Editing a nanobody against a BON domain protein

The target, a BON domain-containing protein from a Planctomycetales bacterium (possibly one domain of it): MTTDHGLAHTLPLAPNGWAPPMIDSALCDSTGRIKLLLSESPIAEVRRVRVEQDGDQVFLQGRVRTFYAKQMAQETARRANCGLHIVNSVNVD

The starting binder, a nanobody of 117 residues: QVQLQESGGGLVQAGGSLRLSCKASGISAGQVSITWYRQAPGKERELVALILPFGDEPTVDSVKGRFTISRDNVQNTVYLEMNNLKPEDTAVYYCNAMDLRKKTPYWGQGTQVTVSS

Structure prediction before any mutation:
Amino acid sequence: MTTDHGLAHTLPLAPNGWAPPMIDSALCDSTGRIKLLLSESPIAEVRRVRVEQDGDQVFLQGRVRTFYAKQMAQETARRANCGLHIVNSVNVD
Amino acid sequence: QVQLQESGGGLVQAGGSLRLSCKASGISAGQVSITWYRQAPGKERELVALILPFGDEPTVDSVKGRFTISRDNVQNTVYLEMNNLKPEDTAVYYCNAMDLRKKTPYWGQGTQVTVSS
């Protein structure tokens, strides 16, 4: 709630129509970038992995059938991450 | 000094096309990740497309099949090709460069895209 009132909603427009958004989170949108990269994975189970941020940690969650899929989810997240600690909570059935 | 300059925005009718450019100086566009964001009036900024060094060029579902991100390392420029534009694509589009090693974001000034029905 409080971050949803965030600084991005209050950006004034300069006469040229732009002011940089003020971001109260990390300098990089790791969670959004990780979600996007996972959604493009050629591995269907990886595309279904959920991403949830809690503070400076990002959690990968879901169920997969192989350790390979769990590993690929983590490697995909690592490529897009910038500054958050990745916690791989994906379960292998 | 690192600078990003967007261009290519404008007014276009629904179904039309635009190509946005994000020209980088002070960094190599091939060595950083580049993200396009957009922000419509009264809405939060949303991620649209990402291009990684040596890697993937994903787009979000709402623009998949219509938008393509690409990079020209000779001109040090990242492009967002927007086809089959819809009124809901109306927004100010921003490019962001992120040097993942320095964890330093750089933003462009934004370019207005307006799609009339």

The site combines a helical surface on the target, including R33, L36, L37, E40 and R79, with loop residues such as W18, P21 and C82. The nanobody meets it with its three binding loops, CDR1 to CDR3, and with part of its framework. Residues are numbered sequentially along each chain, with no antibody scheme. All structures and outcomes here are computed, and none has been measured in an experiment.

The first candidate is M98→L in the binder's CDR3, where the methionine rests against the target's C28 and C82. With this edit, the complex is predicted to hold about as well as before. Leucine reaches the same cysteines, though the binder shifts and its framework Y94 leaves the target's W18. One greasy side chain seems to stand in for another, and the edit is not kept.

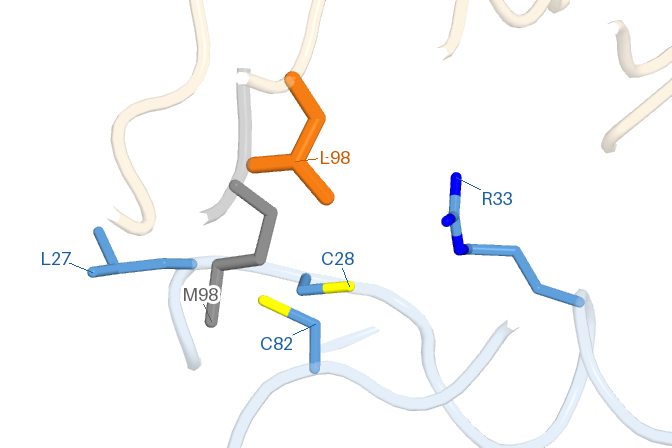
M98→L near the target's L27, C28, R33 and C82, with the old side chain in gray, the new one in orange and target residues in blue. Here and below, any dashes link polar atoms that lie close in one sampled model; only those that persist from model to model count as bonds in the text.

Next is S33→E + L50→E. The binder's S33, in CDR1, hydrogen-bonds to the target's R33, and L50, in CDR2, lies against that same arginine. Incorporating the pair is expected to reduce affinity, and no reliable bound structure emerges. Acids beside an arginine sound attractive, but burying them may cost more than charge pairing returns. Both edits are dropped.

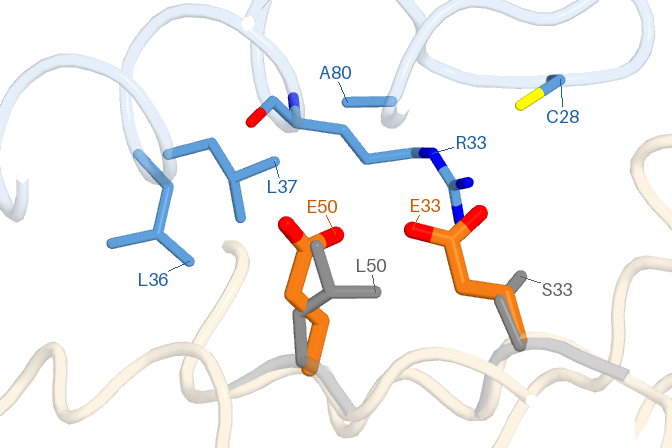
S33→E + L50→E laid onto the earlier design's pose, with the target's R33, L36 and L37.

In L52→V + P105→A, the CDR2 leucine sits on the target's L37, while the CDR3 proline only grazes the target's L27. For this variant, the interface is predicted to bind worse, again without a dependable placement. A shorter valine may fall short of L37, although losing proline's stiffness could also matter. The starting design stays.

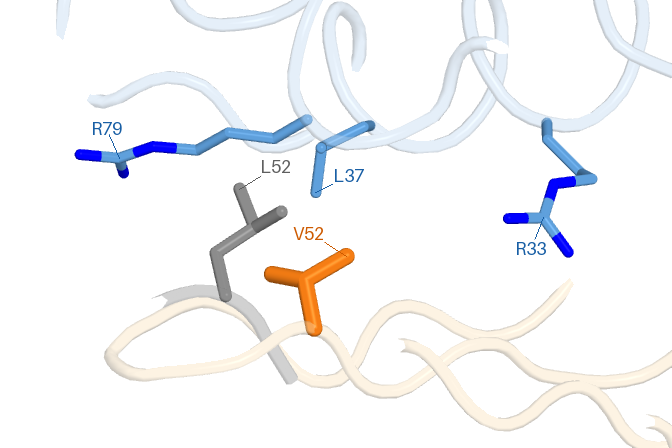
L52→V beside the target's R33, L37 and R79.

P58→A changes a CDR2 proline that lies across the target's L36, L37 and E40. Relative to the best design so far, the modelled interaction is neither stronger nor weaker. Alanine keeps L36 and E40 but gives up L37, and the binder's L50 picks up L36. The ring looks dispensable, but the edit is not adopted here.

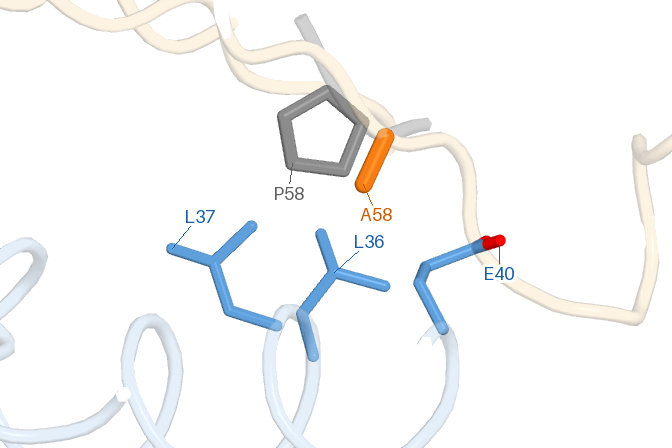
P58→A against the target's L36, L37 and E40.

K102→R alters a CDR3 lysine with no lasting hold on the target. When it is introduced, predicted binding is essentially unchanged. The binder moves, but arginine finds no steady partner either, as might be expected for a like-for-like swap away from the contact surface. Lysine stays.

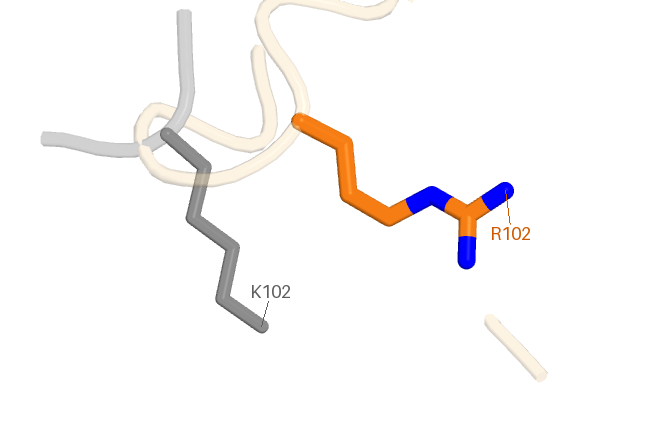
K102→R with the old binder laid onto the new pose and no target residue close enough to draw.

F54→E + L100→T replaces a CDR2 phenylalanine that makes no consistent contact and a CDR3 leucine that brushes the target's R33 and C82. When both are applied, the computed association strengthens. E54 now lies against the target's R79, and T100 settles on C82. An acid suits the arginine's positive charge, and both edits remove greasy bulk that seemed little used, though their shares cannot be separated. This becomes the best design so far.

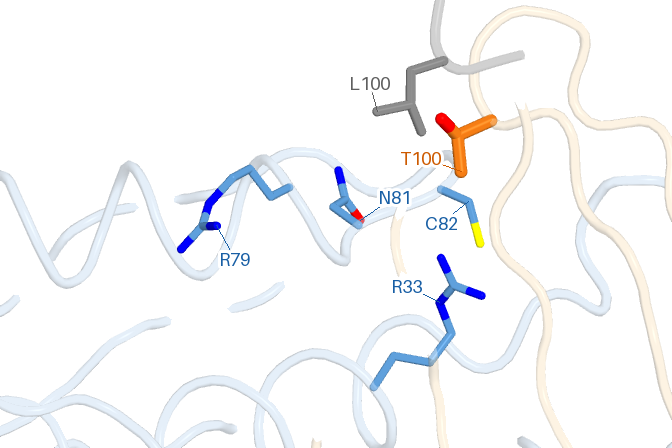
L100→T with the target's R33, R79, N81 and C82.

L50→P revisits the CDR2 leucine that leans on the target's R33. Owing to this edit, the complex is predicted to weaken sharply, and the binder has no convincing position on the target. Proline removes both leucine's reach and a backbone hydrogen-bond donor, so it may disturb the base of CDR2 along with the contact. Leucine is retained.

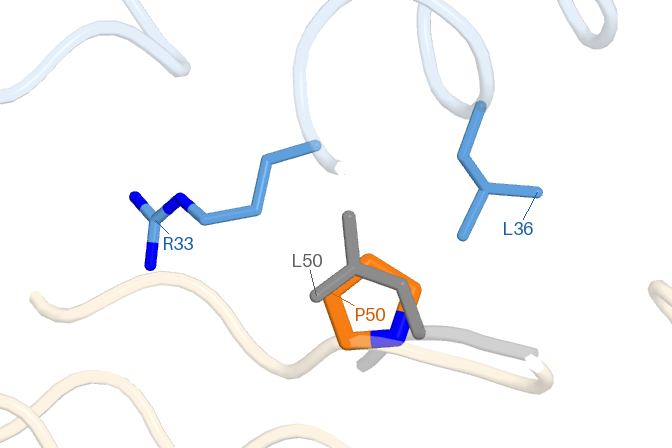
L50→P near the target's R33 and L36.

T100→A + K103→R changes two CDR3 residues, which rest on the target's C82 and G83 respectively. Incorporating them is not expected to alter affinity appreciably. The binder shifts, A100 loses steady contact and R103 only skims G83. These contacts at the edge of the site appear to matter little in this design, and neither edit is kept.

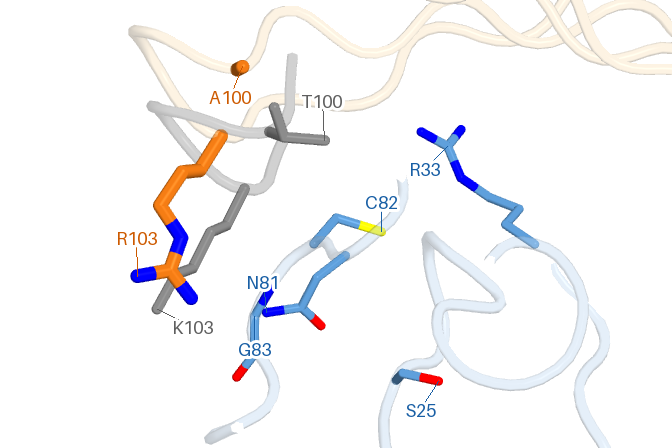
T100→A + K103→R near the target's S25, R33, N81, C82 and G83.

M98→L is then tried on the updated design, where the methionine touches the target's C28. For this variant, the modelled interface binds about the same. Leucine covers C28 and C82, and the binder's T35 gains a hydrogen bond to the target's R33. The added contacts bring no clear benefit, so methionine remains.

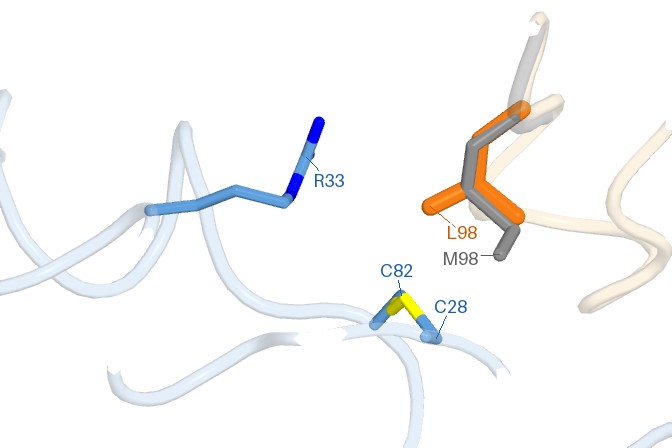
M98→L with the old binder laid onto the new pose, beside the target's C28, R33 and C82.

S28→T + D56→R pairs a CDR1 serine that has no regular target contact with a CDR2 aspartate that touches the target's L37 and forms a salt bridge with R79. Relative to the best design so far, the predicted interaction is weaker. T28 still finds no partner, while R56 keeps L37 but brings a positive charge close to R79. Repulsion is the likely cause, even though the binder shifts, its E54 takes over the salt bridge and its T35 bonds to the target's R33. The pair is discarded.

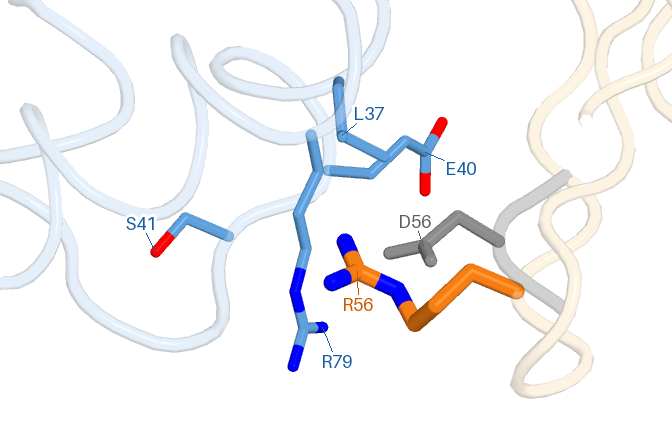
D56→R among the target's L37, E40, S41 and R79.

S33→L + P58→A replaces the serine that hydrogen-bonds to the target's R33 and the proline that spans L36, L37 and E40. When the pair is introduced, predicted binding improves. L33 lies along the arginine, and A58 keeps L36 and E40. As the binder shifts, its L50 spreads onto the target's L36 and L37, its K103 reaches C82, and its D56 leaves L37. P58→A alone was neutral on an earlier design, which points to leucine, perhaps because arginine's long stem offers a nonpolar surface. Both edits are carried forward.

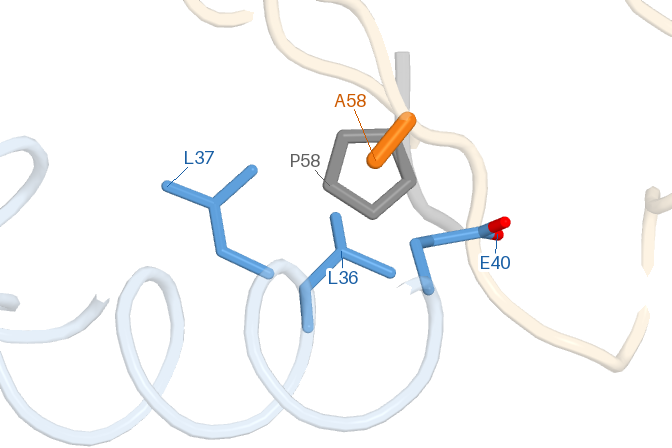
P58→A beside the target's L36, L37 and E40.

P105→E changes a CDR3 proline that now has no sustained contact with the target. When it is applied, the modelled interaction strengthens. Glutamate rests on the target's S25 and hydrogen-bonds to it and to the backbone of A26, something proline's side chain cannot do. The binder moves, bringing its M98 onto the target's R33, while its Y37 leaves D29 and its Y94 loses a hydrogen bond to N16. The new polar anchor probably outweighs those losses, and E105 is kept.

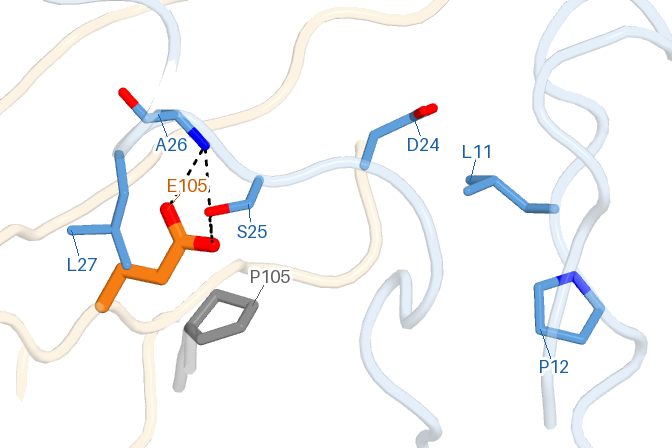
P105→E near the target's D24, S25, A26 and L27.

In L52→N + K103→N, the binder's leucine lies on the target's L37 and R79, and its lysine on C82 and G83. Owing to these edits, the complex is predicted to weaken greatly. Both asparagines make only glancing contact, and in the shifted structure the binder's L50 loses the target's L37 and its Y37 trades a hydrogen bond to D29 for one to R33. A short polar group is probably poor cover for the target's L37, though the lysine change may contribute. Neither edit survives.

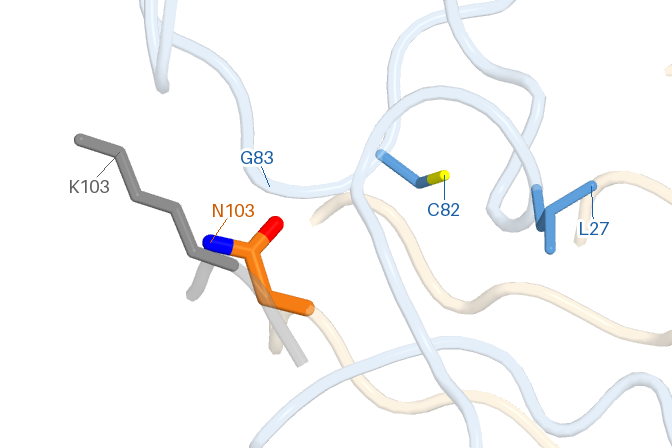
K103→N near the target's L27, C82 and G83.

L50→Q + L52→Q replaces the CDR2 leucines that together cover the target's R33, L36, L37 and R79. Incorporating both is expected to cut affinity severely, and no trustworthy complex emerges. Glutamine has enough length, so the likely problem is placing polar amides on a greasy patch. The leucines stay.

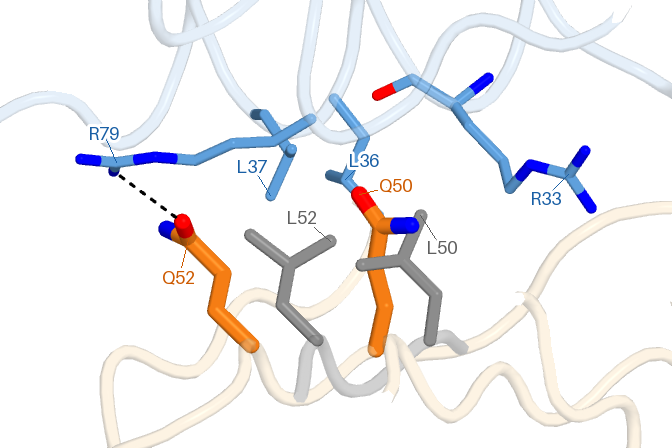
L50→Q + L52→Q with the target's R33, L36, L37 and R79.

L33→F + A58→M enlarges the binder's leucine on the target's R33 and its alanine on L36 and E40. For this variant, the interface is predicted to bind worse. F33 moves over to L37, R79 and A80, and M58 adds L37. In the rearranged complex, the binder's L52 comes off the target's R79 and its D56 loses the salt bridge there. The extra bulk may displace useful contacts, and the pair is set aside.

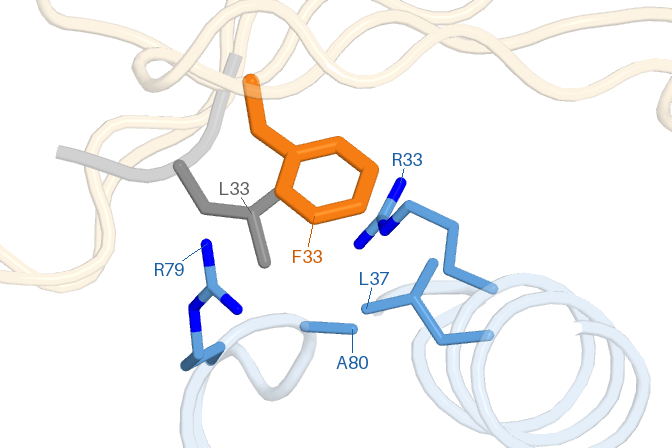
L33→F among the target's R33, L37, R79 and A80.

L33→F + E54→D combines the same change to the leucine on the target's R33 with a shortening of the glutamate, which now only brushes R79. Relative to the best design so far, the computed interaction is weaker. F33 touches R33 and A80, D54 forms a salt bridge with R79, and the binder's T35, Y37 and N96 hydrogen-bond to the target's R33. But the binder shifts, pulling its Y37 off the target's A26 and its M98 off A26 and L27. Phenylalanine is common to both of these weaker candidates and may be too large, though it is never tested alone. Neither edit is kept.

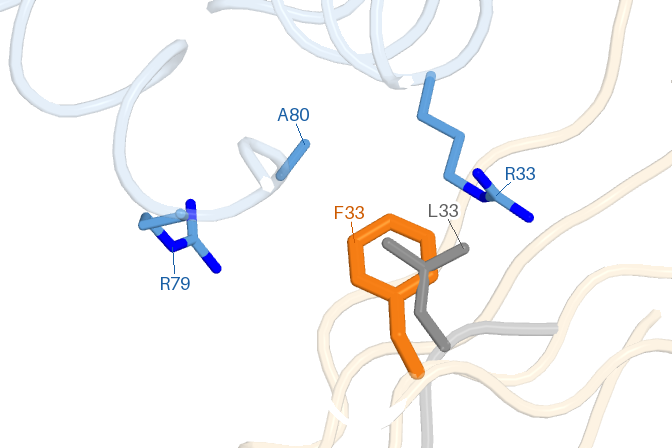
L33→F beside the target's R33, R79 and A80.

E57→T + M98→L changes a CDR2 glutamate with no stable target contact and the methionine, which now touches the target's A26, L27, R33 and C82. When the pair is introduced, predicted binding improves. T57 has no steady partner either, and L98 keeps just L27 and C82. In the binder's framework, Y37 regains the target's D29 and Y94 gains W18, while W107 leaves A26. The contacts do not clearly explain the gain. M98→L was neutral on earlier designs, so the cause could be threonine or the changed surroundings. Both edits are kept.

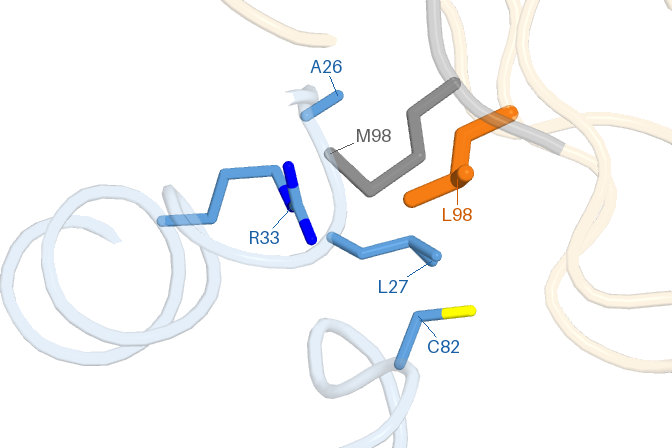
M98→L near the target's A26, L27, R33 and C82.

The best design overall carries S33→L + F54→E + E57→T + P58→A + M98→L + L100→T + P105→E. It is predicted to bind far better than the start, with moderate confidence in the modelled interface.

Its sequence: QVQLQESGGGLVQAGGSLRLSCKASGISAGQVLITWYRQAPGKERELVALILPEGDTATVDSVKGRFTISRDNVQNTVYLEMNNLKPEDTAVYYCNALDTRKKTEYWGQGTQVTVSS

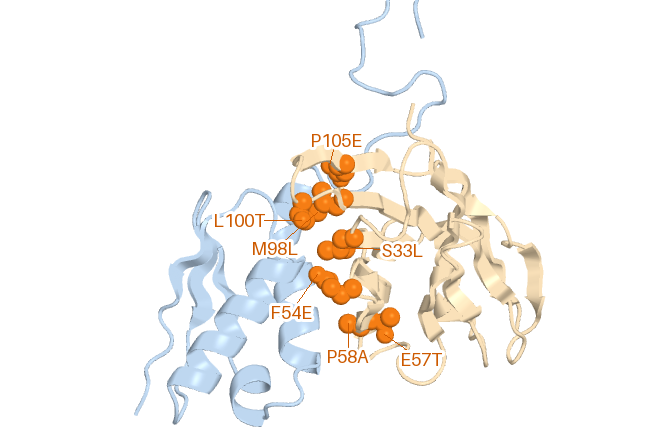
The whole final complex, with the target in pale blue, the binder in pale orange and side chains that differ from the start as orange spheres.

The predictions favor a binder that covers the target's R33, L36 and L37 with medium-sized nonpolar side chains, here leucines at binder positions 33, 50 and 52, with a small residue sufficient at 58. Around that core they favor acids at 54 and 56 facing the target's R79, and a glutamate at 105 that hydrogen-bonds to S25 and the backbone of A26. A nonpolar residue at 98 meets the target's L27 and C82, while binder positions 100 and 102 look tolerant. The framework supports all this, with Y37 on the target's D29, K64 paired with E40, and R45, Y94 and W107 around P21.

The predictions disfavor proline at binder position 50. Judging from paired edits, they also argue against polar residues at 50 or 52, a shorter side chain at 52, an aromatic ring at 33 and a positive charge at 56.